# A nanobody against a glutathione S-transferase domain, side chain by side chain

One phenylalanine on the target touches the nanobody's framework, its CDR2 loop and its CDR3 loop all at once. It sits on a helix of a glutathione S-transferase domain from Pseudomonadota, in a largely hydrophobic patch with polar residues alongside.

The target sequence: MSEIQSNQDTITLYHAPQTRGTGIWVLLEELGIPYDMKVLNFKAGENQQPEFLAINPLGKFPTLVHNGTVVTEQVACYTYLADLFPEKGLAPAFNDPKRGAYLRWMAYQGSSFEPAVIDKAFNRPEVAASQSSYGSFDKMLQTLFDQIAKGPYLLGEELYAVDILWGLSLKWCRMFGLITTNPVVDAYIERVTSRSSFTRVEEKEQALLLAQS

The starting nanobody: EVQLVESGGGLVQPGGSLTLSCAASGFTVSSYPMAWYRQAPGKKRELVAGIYPNGIIFYMDSVKGRFTISRDNAKNSVYLQMNSLRAEDTAVYYCATALNGDPFDYPEAYMDLWGQGTLVTVSS

Computed backbone of the complex, before any changes:
């Protein structure tokens, strides 16, 4: 009996609760596919131990392993997983007119949004817009909010994996005062993050945090 | 040595006021996100208020309008002014920071430096 395929089709998420890995866990729940979890205790420093650093040298979450293939960087994890299951409808197909915008807004989160928010929160010196990947904080944020306003989801009528990324990012940043939103953006956040996948993951994360304390 | 030391807890009547202090050593408070947490008996620890290096302040809804967080860079300290205290504010209050923290990892899970806590009891 050849059972090699069951091991070859494994998807494992290496995760610590309340990290960027939370969004990948939500995506796995939206996909409704089998997966394994390897939970690390971030407060105990398990992400900095040799065992995990051998898989991801940066010691960061999310880290995904699929049939021996390691995928790191949250945007890569979102894109990889959604494309692996095209019948689930969480990504535009390669020839879909929305594919370019989908990839742009995936990349925008990590290349423009997070750097701008961190620079502002930590009082890092401003540079000329031509010398910054995101230009200015205000222009960066307004560009995103204008896209959200076209609604109901980031790219139109359908929720894609990119909406999971942005819904979680915006909810987190709003909660901690890192951005100021408006009612349209608030409605978008609620529309995305009120889904049962988010509720299930939040409950599971609270259980993990309790077990680790 | 890197540490946080809270002080200022005590017994206070409902409607009263109390100021908590958090003295830091071994790092500069204005360079890191600083937060107050509290843990009531039998409850999980919860975020109360925070301040970022750029001066952005946030409060949880349960304390908004009653509590004020502030930072004194000359004394390398963070304060929590608590007004209009209620019985449900009874808790051990902790000061915390993330010396290696990232704003996009939830600060509660990745607060890597904690004080010992100071008890606040609101009772008639």
């Amino acid at each position: 009996m050849s059972e090699i395929q069951s091991n070859q089709d494994t998807i494992t998420l290496y995760h610590a609760p309340q990290t960027r890995g939370t969004g990948i866990w939500v995506l796995l729940e939206e996909l409704g596919i089998p997966y394994d979890m390897k939970v690390l205790n971030f407060k105990a420093g398990e992400n900095q131990q040799p065992e995990f650093l051998a898989i991801n040298p940066l010691g960061k979450f999310p880290t995904l392993v699929h049939n021996g293939t390691v995928v790191t960087e949250q945007v890569a994890c979102y894109t990889y997983l959604a494309d692996l299951f095209p019948e689930k409808g969480l990504a535009p197909a390669f020839n879909d007119p929305k594919r370019g915008a989908y990839l742009r807004w995936m990349a925008y989160q990590g290349s423009s949004f997070e750097p701008a928010v961190i620079d502002k929160a930590f009082n890092r010196p401003e540079v000329a817009a031509s010398q910054s990947s995101y230009g200015s904080f205000d222009k960066m944020l307004q560009t995103l909010f204008d896209q959200i306003a076209k609604g109901p989801y980031l790219l139109g009528e359908e929720l894609y994996a990119v909406d999971i990324l942005w819904g979680l990012s915006l909810k987190w940043c709003r909660m901690f005062g890192l951005i100021t939103t408006n009612p349209v953006v608030d409605a978008y956040i609620e529309r995305v993050t009120s889904r049962s996948s988010f509720t299930r993951v939040e409950e599971k994360e609270q259980a993990l945090l309790l077990a680790q304390s | 040595e890197v540490q946080l030391v809270e002080s200022g807890g005590g017994l206070v009547q409902p409607g009263g006021s109390l100021t908590l202090s958090c003295a830091a050593s071994g790092f500069t408070v204005s360079s890191y996100p600083m937060a107050w947490y509290r843990q009531a008996p039998g409850k999980k620890r919860e975020l109360v208020a925070g301040i970022y290096p750029n001066g952005i302040i946030f409060y949880m809804d349960s304390v908004k309008g009653r509590f004020t967080i502030s930072r004194d860079n000359a004394k390398n300290s963070v304060y929590l002014q608590m007004n209009s205290l209620r019985a449900e504010d009874t808790a051990v209050y902790y000061c915390a920071t993330a010396l290696n923290g990232d704003p996009f990892d939830y600060p509660e899970a990745y607060m890597d430096l904690w004080g010992q806590g100071t008890l606040v009891t609101v009772s008639s």

That phenylalanine is target F176, with both chains numbered sequentially rather than by an antibody scheme. All structures and effects on binding described here come from computer prediction, with no laboratory measurement behind them. Each nanobody mutant is built on and compared with the baseline, the best design so far.

## CDR2 and CDR1 beside target A121 and F122

The first mutant is N54S, in CDR2. The binder's asparagine lies against target K120, A121 and N123, hydrogen bonding to the K120 backbone and making a main-chain bond with A121.

The mutant is a better predicted binder and becomes the baseline. Serine keeps those bonds and adds one from its side chain to the A121 backbone, while binder I56 reaches target K120. A small residue probably fits more easily against this stretch of main chain.

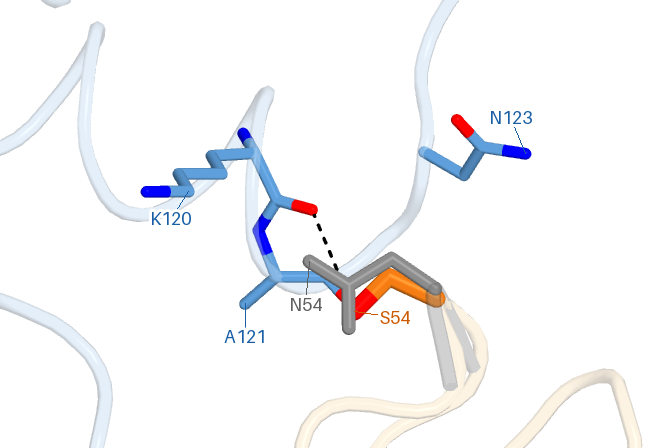
N54S beside target K120, A121 and N123, with the old side chain in gray, the new one in orange and target residues in blue. In every panel, a dashed line is a polar contact in that particular model; the text goes by what most predictions agree on, which may be fewer bonds.

S31Y changes a CDR1 serine that only grazes target F122. Predicted affinity is about the same, so the baseline keeps serine. Tyrosine also just brushes F122, which suggests that extra bulk here has little to reach.

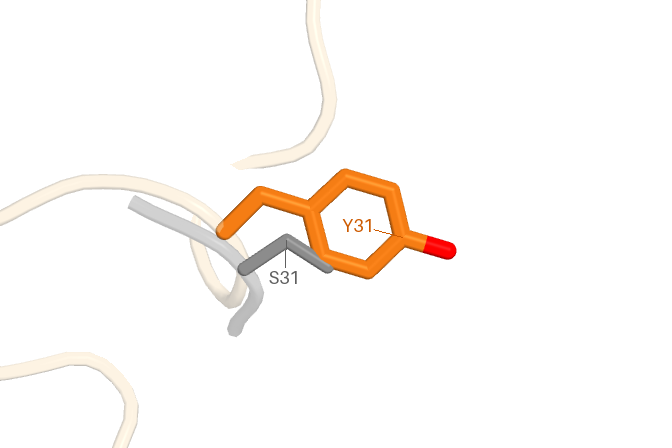
S31Y, with no target residue near enough to draw.

## Aromatic rings around target F176

Y106F removes the hydroxyl from a CDR3 tyrosine that touches target Q18, W172 and M175 and shares a backbone hydrogen bond with Q18. The mutant comes out level in the prediction and is not kept.

Phenylalanine gives up those contacts for target F176. Nearby, binder D105 loses its contact with target T19 and its bond to the R20 backbone, while binder Y52, F104 and P107 gain contacts. The gains and losses may roughly cancel.

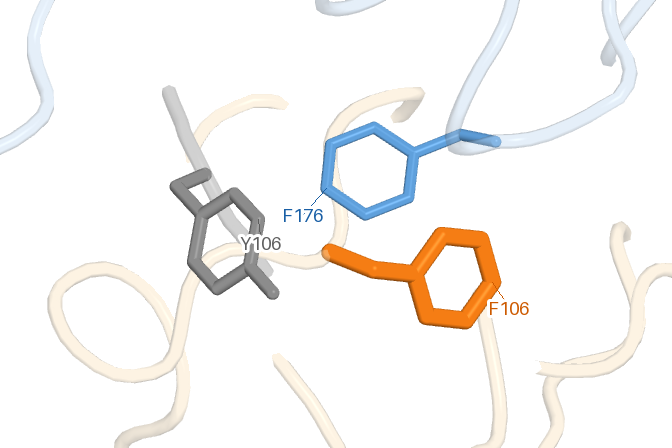
Y106F near target F176, with the old binder overlaid on the new pose.

Y52W enlarges a CDR2 ring that rests against target A121, F176 and L178. Predicted affinity increases, and the change joins N54S in the baseline.

Tryptophan retains those neighbors, extends to target F122 and hydrogen bonds to the F176 backbone. Its indole offers a broad nonpolar face and an NH donor, a combination that likely suits a hydrophobic surface with accessible main chain.

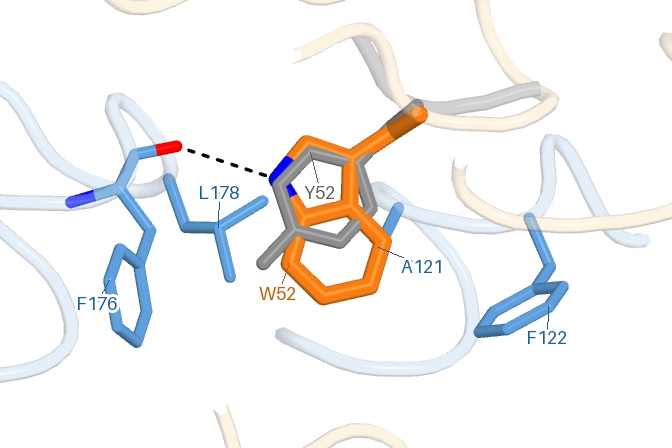
Y52W among target A121, F122, F176 and L178.

## The margins of CDR1 and CDR3

P33M/Y110G changes both a CDR1 proline that touches target F122 and a CDR3 tyrosine with no consistent target contact. The mutant comes out ahead in the prediction, and both changes enter the baseline.

Neither new residue settles against the target. Elsewhere, binder F58 picks up target M175, binder F104 trades target R20 and E114 for F176 and L178, and binder D102 loses a salt bridge to target K60. Removing proline and adding glycine both free the backbone, so the loops may be repositioning. The contacts give no direct explanation, and neither change can be credited alone.

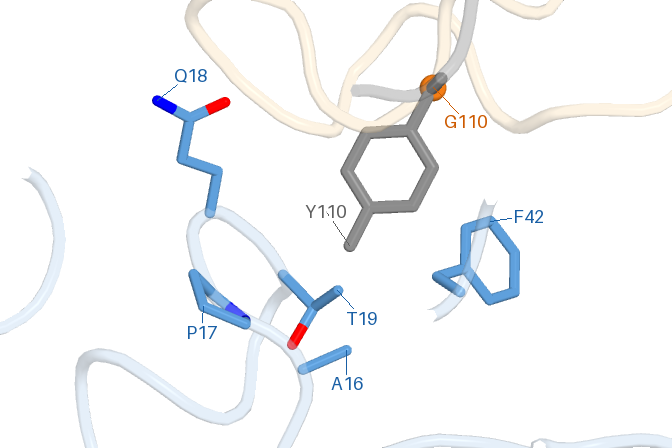
Y110G with target A16, P17, Q18, T19 and F42.

N100K puts a positive charge in CDR3, replacing an asparagine that has no regular partner on the target. Predicted affinity is essentially unchanged, and asparagine stays. Lysine finds no lasting partner either, which probably explains the indifference.

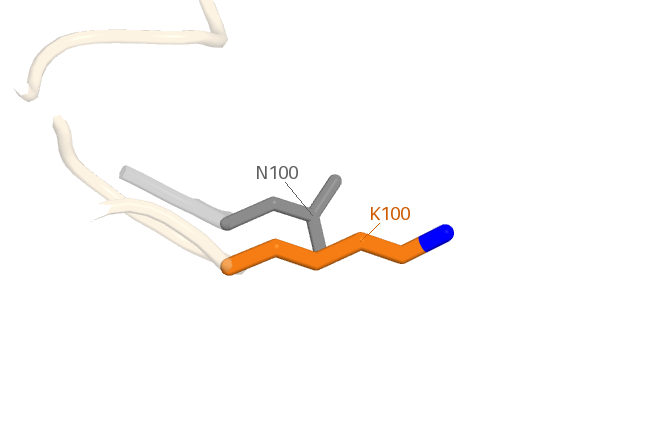
N100K, with no target residue within drawing range.

## CDR2 and the middle of CDR3

F58V swaps a CDR2 ring lying against target M175 and F176 for a short, branched side chain. Predicted affinity is far lower, and the baseline keeps phenylalanine.

Valine touches target F176 and G177 but misses M175. Binder framework residues L47 and M60 lose M175 too, although binder L47 and M33 now meet target F176. The ring appears to support a wider hydrophobic cluster that valine is too small to hold together.

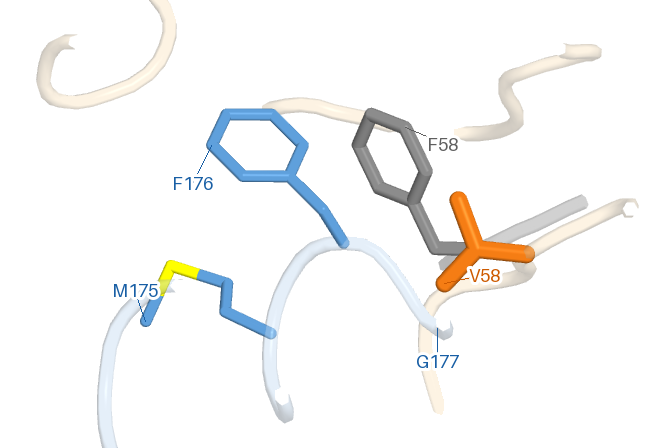
F58V beside target M175, F176 and G177.

S54L/D105Y replaces the CDR2 serine bonded to the backbone of target K120 and A121, along with a CDR3 aspartate that touches target T19 and forms a salt bridge with R20. This is a much poorer predicted binder, and neither change is kept.

Leucine touches target K120 and N123 without the hydrogen bonds. Tyrosine meets target W172, but the salt bridge is gone, and binder F104 and Y106 both lose target F176. Trading polar bonds for bulk is a plausible cost at either position, though this mutant cannot separate the two.

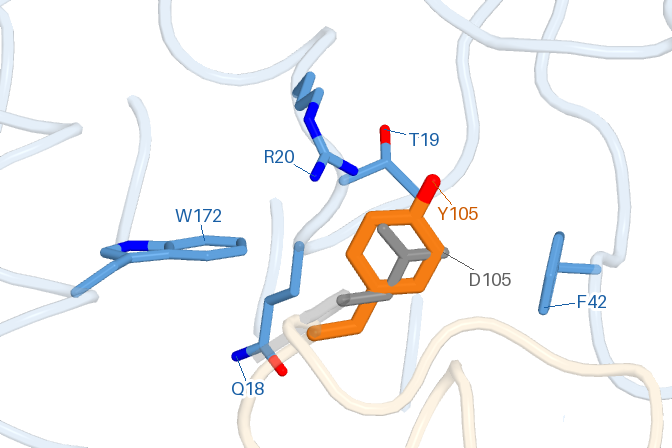
D105Y with target Q18, T19, R20, F42 and W172.

S54G/F104L removes that same serine's side chain and shrinks a CDR3 phenylalanine nestled among target V117, I118, F176 and L178. Predicted affinity holds about steady, so the baseline stands.

Glycine keeps only the main-chain bond to target A121, and leucine touches only target I118. These thinner contacts do not explain the even result. Both changes may be tolerated, or one may offset the other.

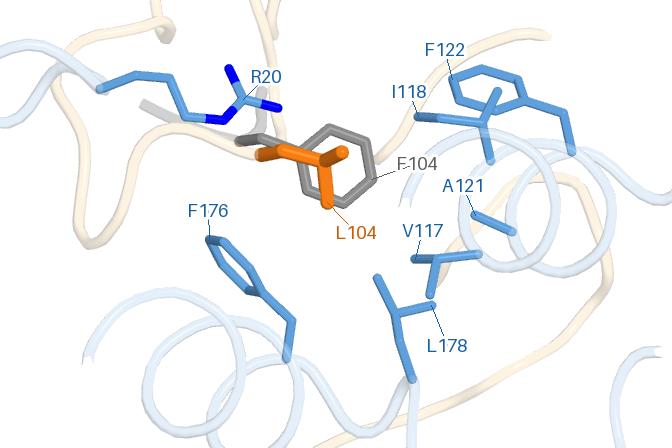
F104L amid target residues including V117, I118, F176 and L178.

## CDR3 between target Q18 and W172

P107S changes a CDR3 proline that leans on target Q18. The prediction puts the mutant on a par with the baseline, and proline stays.

Serine keeps Q18, touches target F176 and hydrogen bonds to target W172. Meanwhile binder I56, F58 and F104 lose target L178, M175 and F176, respectively, which may cancel the local gain.

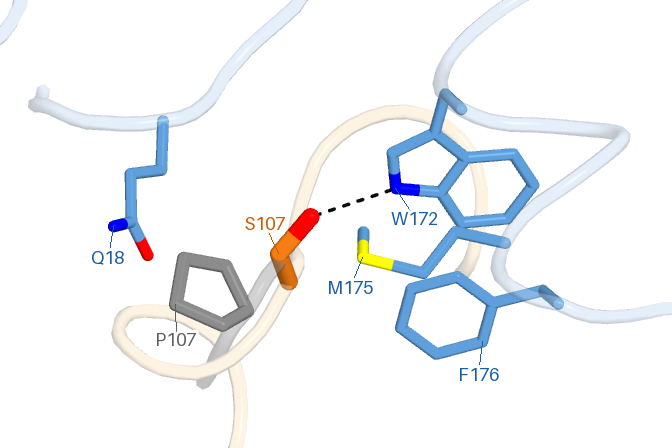
P107S near target Q18, W172, M175 and F176.

F104Y adds a hydroxyl to the binder ring that contacts target V117, I118, F176 and L178. Predicted affinity decreases, and the change is dropped.

Tyrosine keeps I118 and L178 but exchanges the others for target R20 and C173, while binder Y106 loses target M175 and F176. The hydroxyl makes no hydrogen bond to the target, so it may be costly to accommodate in this mostly nonpolar spot.

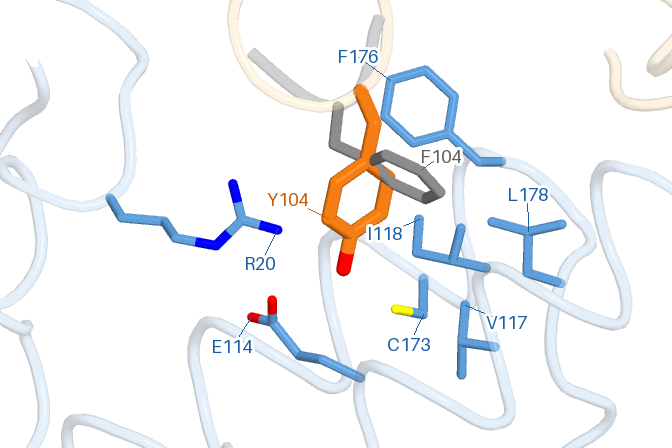
F104Y among target R20, E114, V117, I118, C173, F176 and L178.

D105F replaces the binder aspartate that sits by target T19 and pairs with R20. The mutant comes out behind in the prediction, so aspartate remains.

Phenylalanine touches target R20, E114, W172 and C173 but cannot form a salt bridge, and binder L47 and F58 lose target M175. Here the position changes alone, and the result agrees with the earlier mutant containing D105Y: a small acid probably suits this arginine better than a ring does.

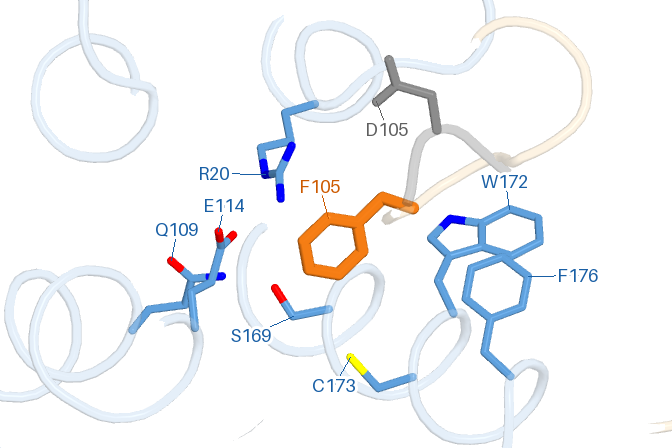
D105F with target residues including R20, E114, W172 and C173, the old binder overlaid on the new pose.

P107L puts a larger hydrophobic side chain in place of the binder proline beside target Q18. Predicted affinity is much the same, and the baseline is unchanged.

Leucine adds target W172, M175 and F176 to the Q18 contact. As with serine here, binder F58 loses target M175 and binder F104 loses target F176. Both replacements seem to redistribute contact over the same patch with little net effect.

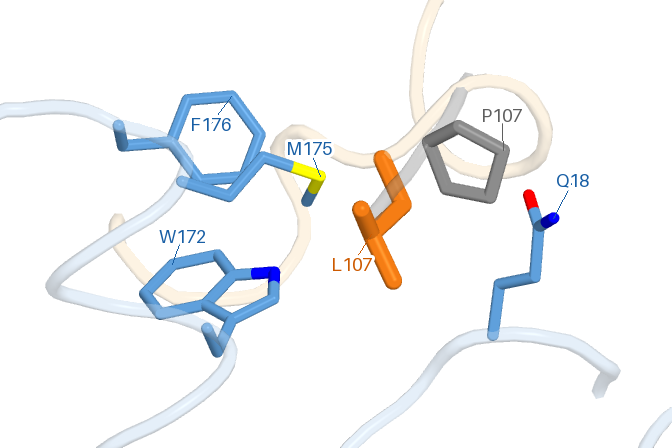
P107L against target Q18, W172, M175 and F176.

## The rims near target F122 and Q18

S31D places a negative charge at the CDR1 serine that skims target F122. The mutant comes out even in the prediction and is not carried forward. Aspartate has the same faint contact as serine and tyrosine, so the position is probably too peripheral to matter much.

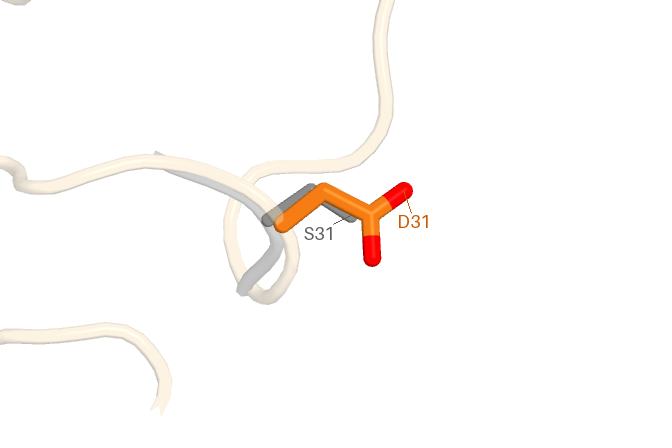
S31D, with no target residue close enough to appear.

P53Y/A109L changes a CDR2 proline resting on target F122 and a CDR3 alanine that touches target Q18 and bonds to it through its own backbone. Predicted affinity decreases sharply, and both changes are set aside.

Tyrosine still meets F122, while leucine leaves Q18 for target F42 and K43. Binder D102 loses its salt bridge to target R20, and binder L47 and F58 lose target M175, although binder D105 gains a salt bridge to target K60. The added bulk may displace the loops, but either change could be responsible.

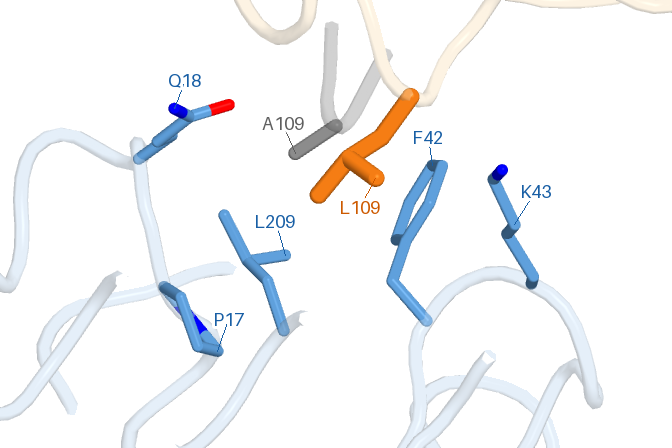
A109L with target P17, Q18, F42, K43 and L209.

## The whole interface

The best design of the series is P33M/Y52W/N54S/Y110G. Its predicted affinity is far higher than that of the starting nanobody, and its interface is modelled with confidence.

Its sequence: EVQLVESGGGLVQPGGSLTLSCAASGFTVSSYMMAWYRQAPGKKRELVAGIWPSGIIFYMDSVKGRFTISRDNAKNSVYLQMNSLRAEDTAVYYCATALNGDPFDYPEAGMDLWGQGTLVTVSS

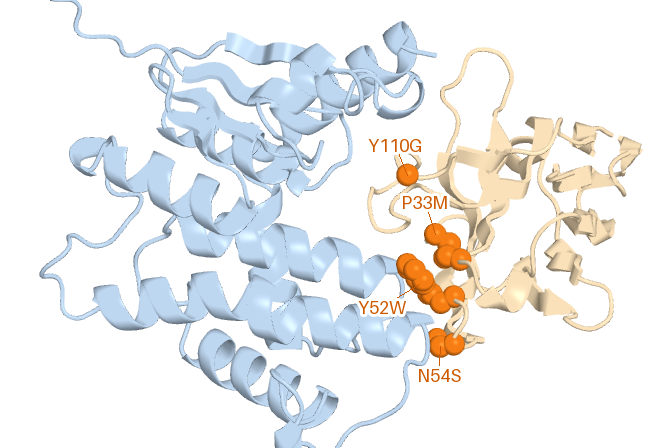
The whole final complex, with the target in pale blue, the binder in pale orange and side chains that differ from the start as orange spheres.

The predictions favor aromatic side chains around target F176. That means tryptophan at binder position 52, spanning to target F122 and bonding to the F176 backbone, and phenylalanine at binder 58, covering target M175. Binder 104 appears to suit a nonpolar side chain facing target I118.

Beside this patch, they favor compact polar residues: serine at binder 54 against the backbone of target K120 and A121, and aspartate at binder 105 opposite target R20. Binder M33 and G110 are supported only as a pair, while the changes tried at binder 31, 100, 106 and 107 make little difference.

For higher predicted affinity, avoid shrinking binder F58 to valine, adding a hydroxyl to F104, replacing D105 with a ring, or introducing the bulky pairs S54L/D105Y and P53Y/A109L.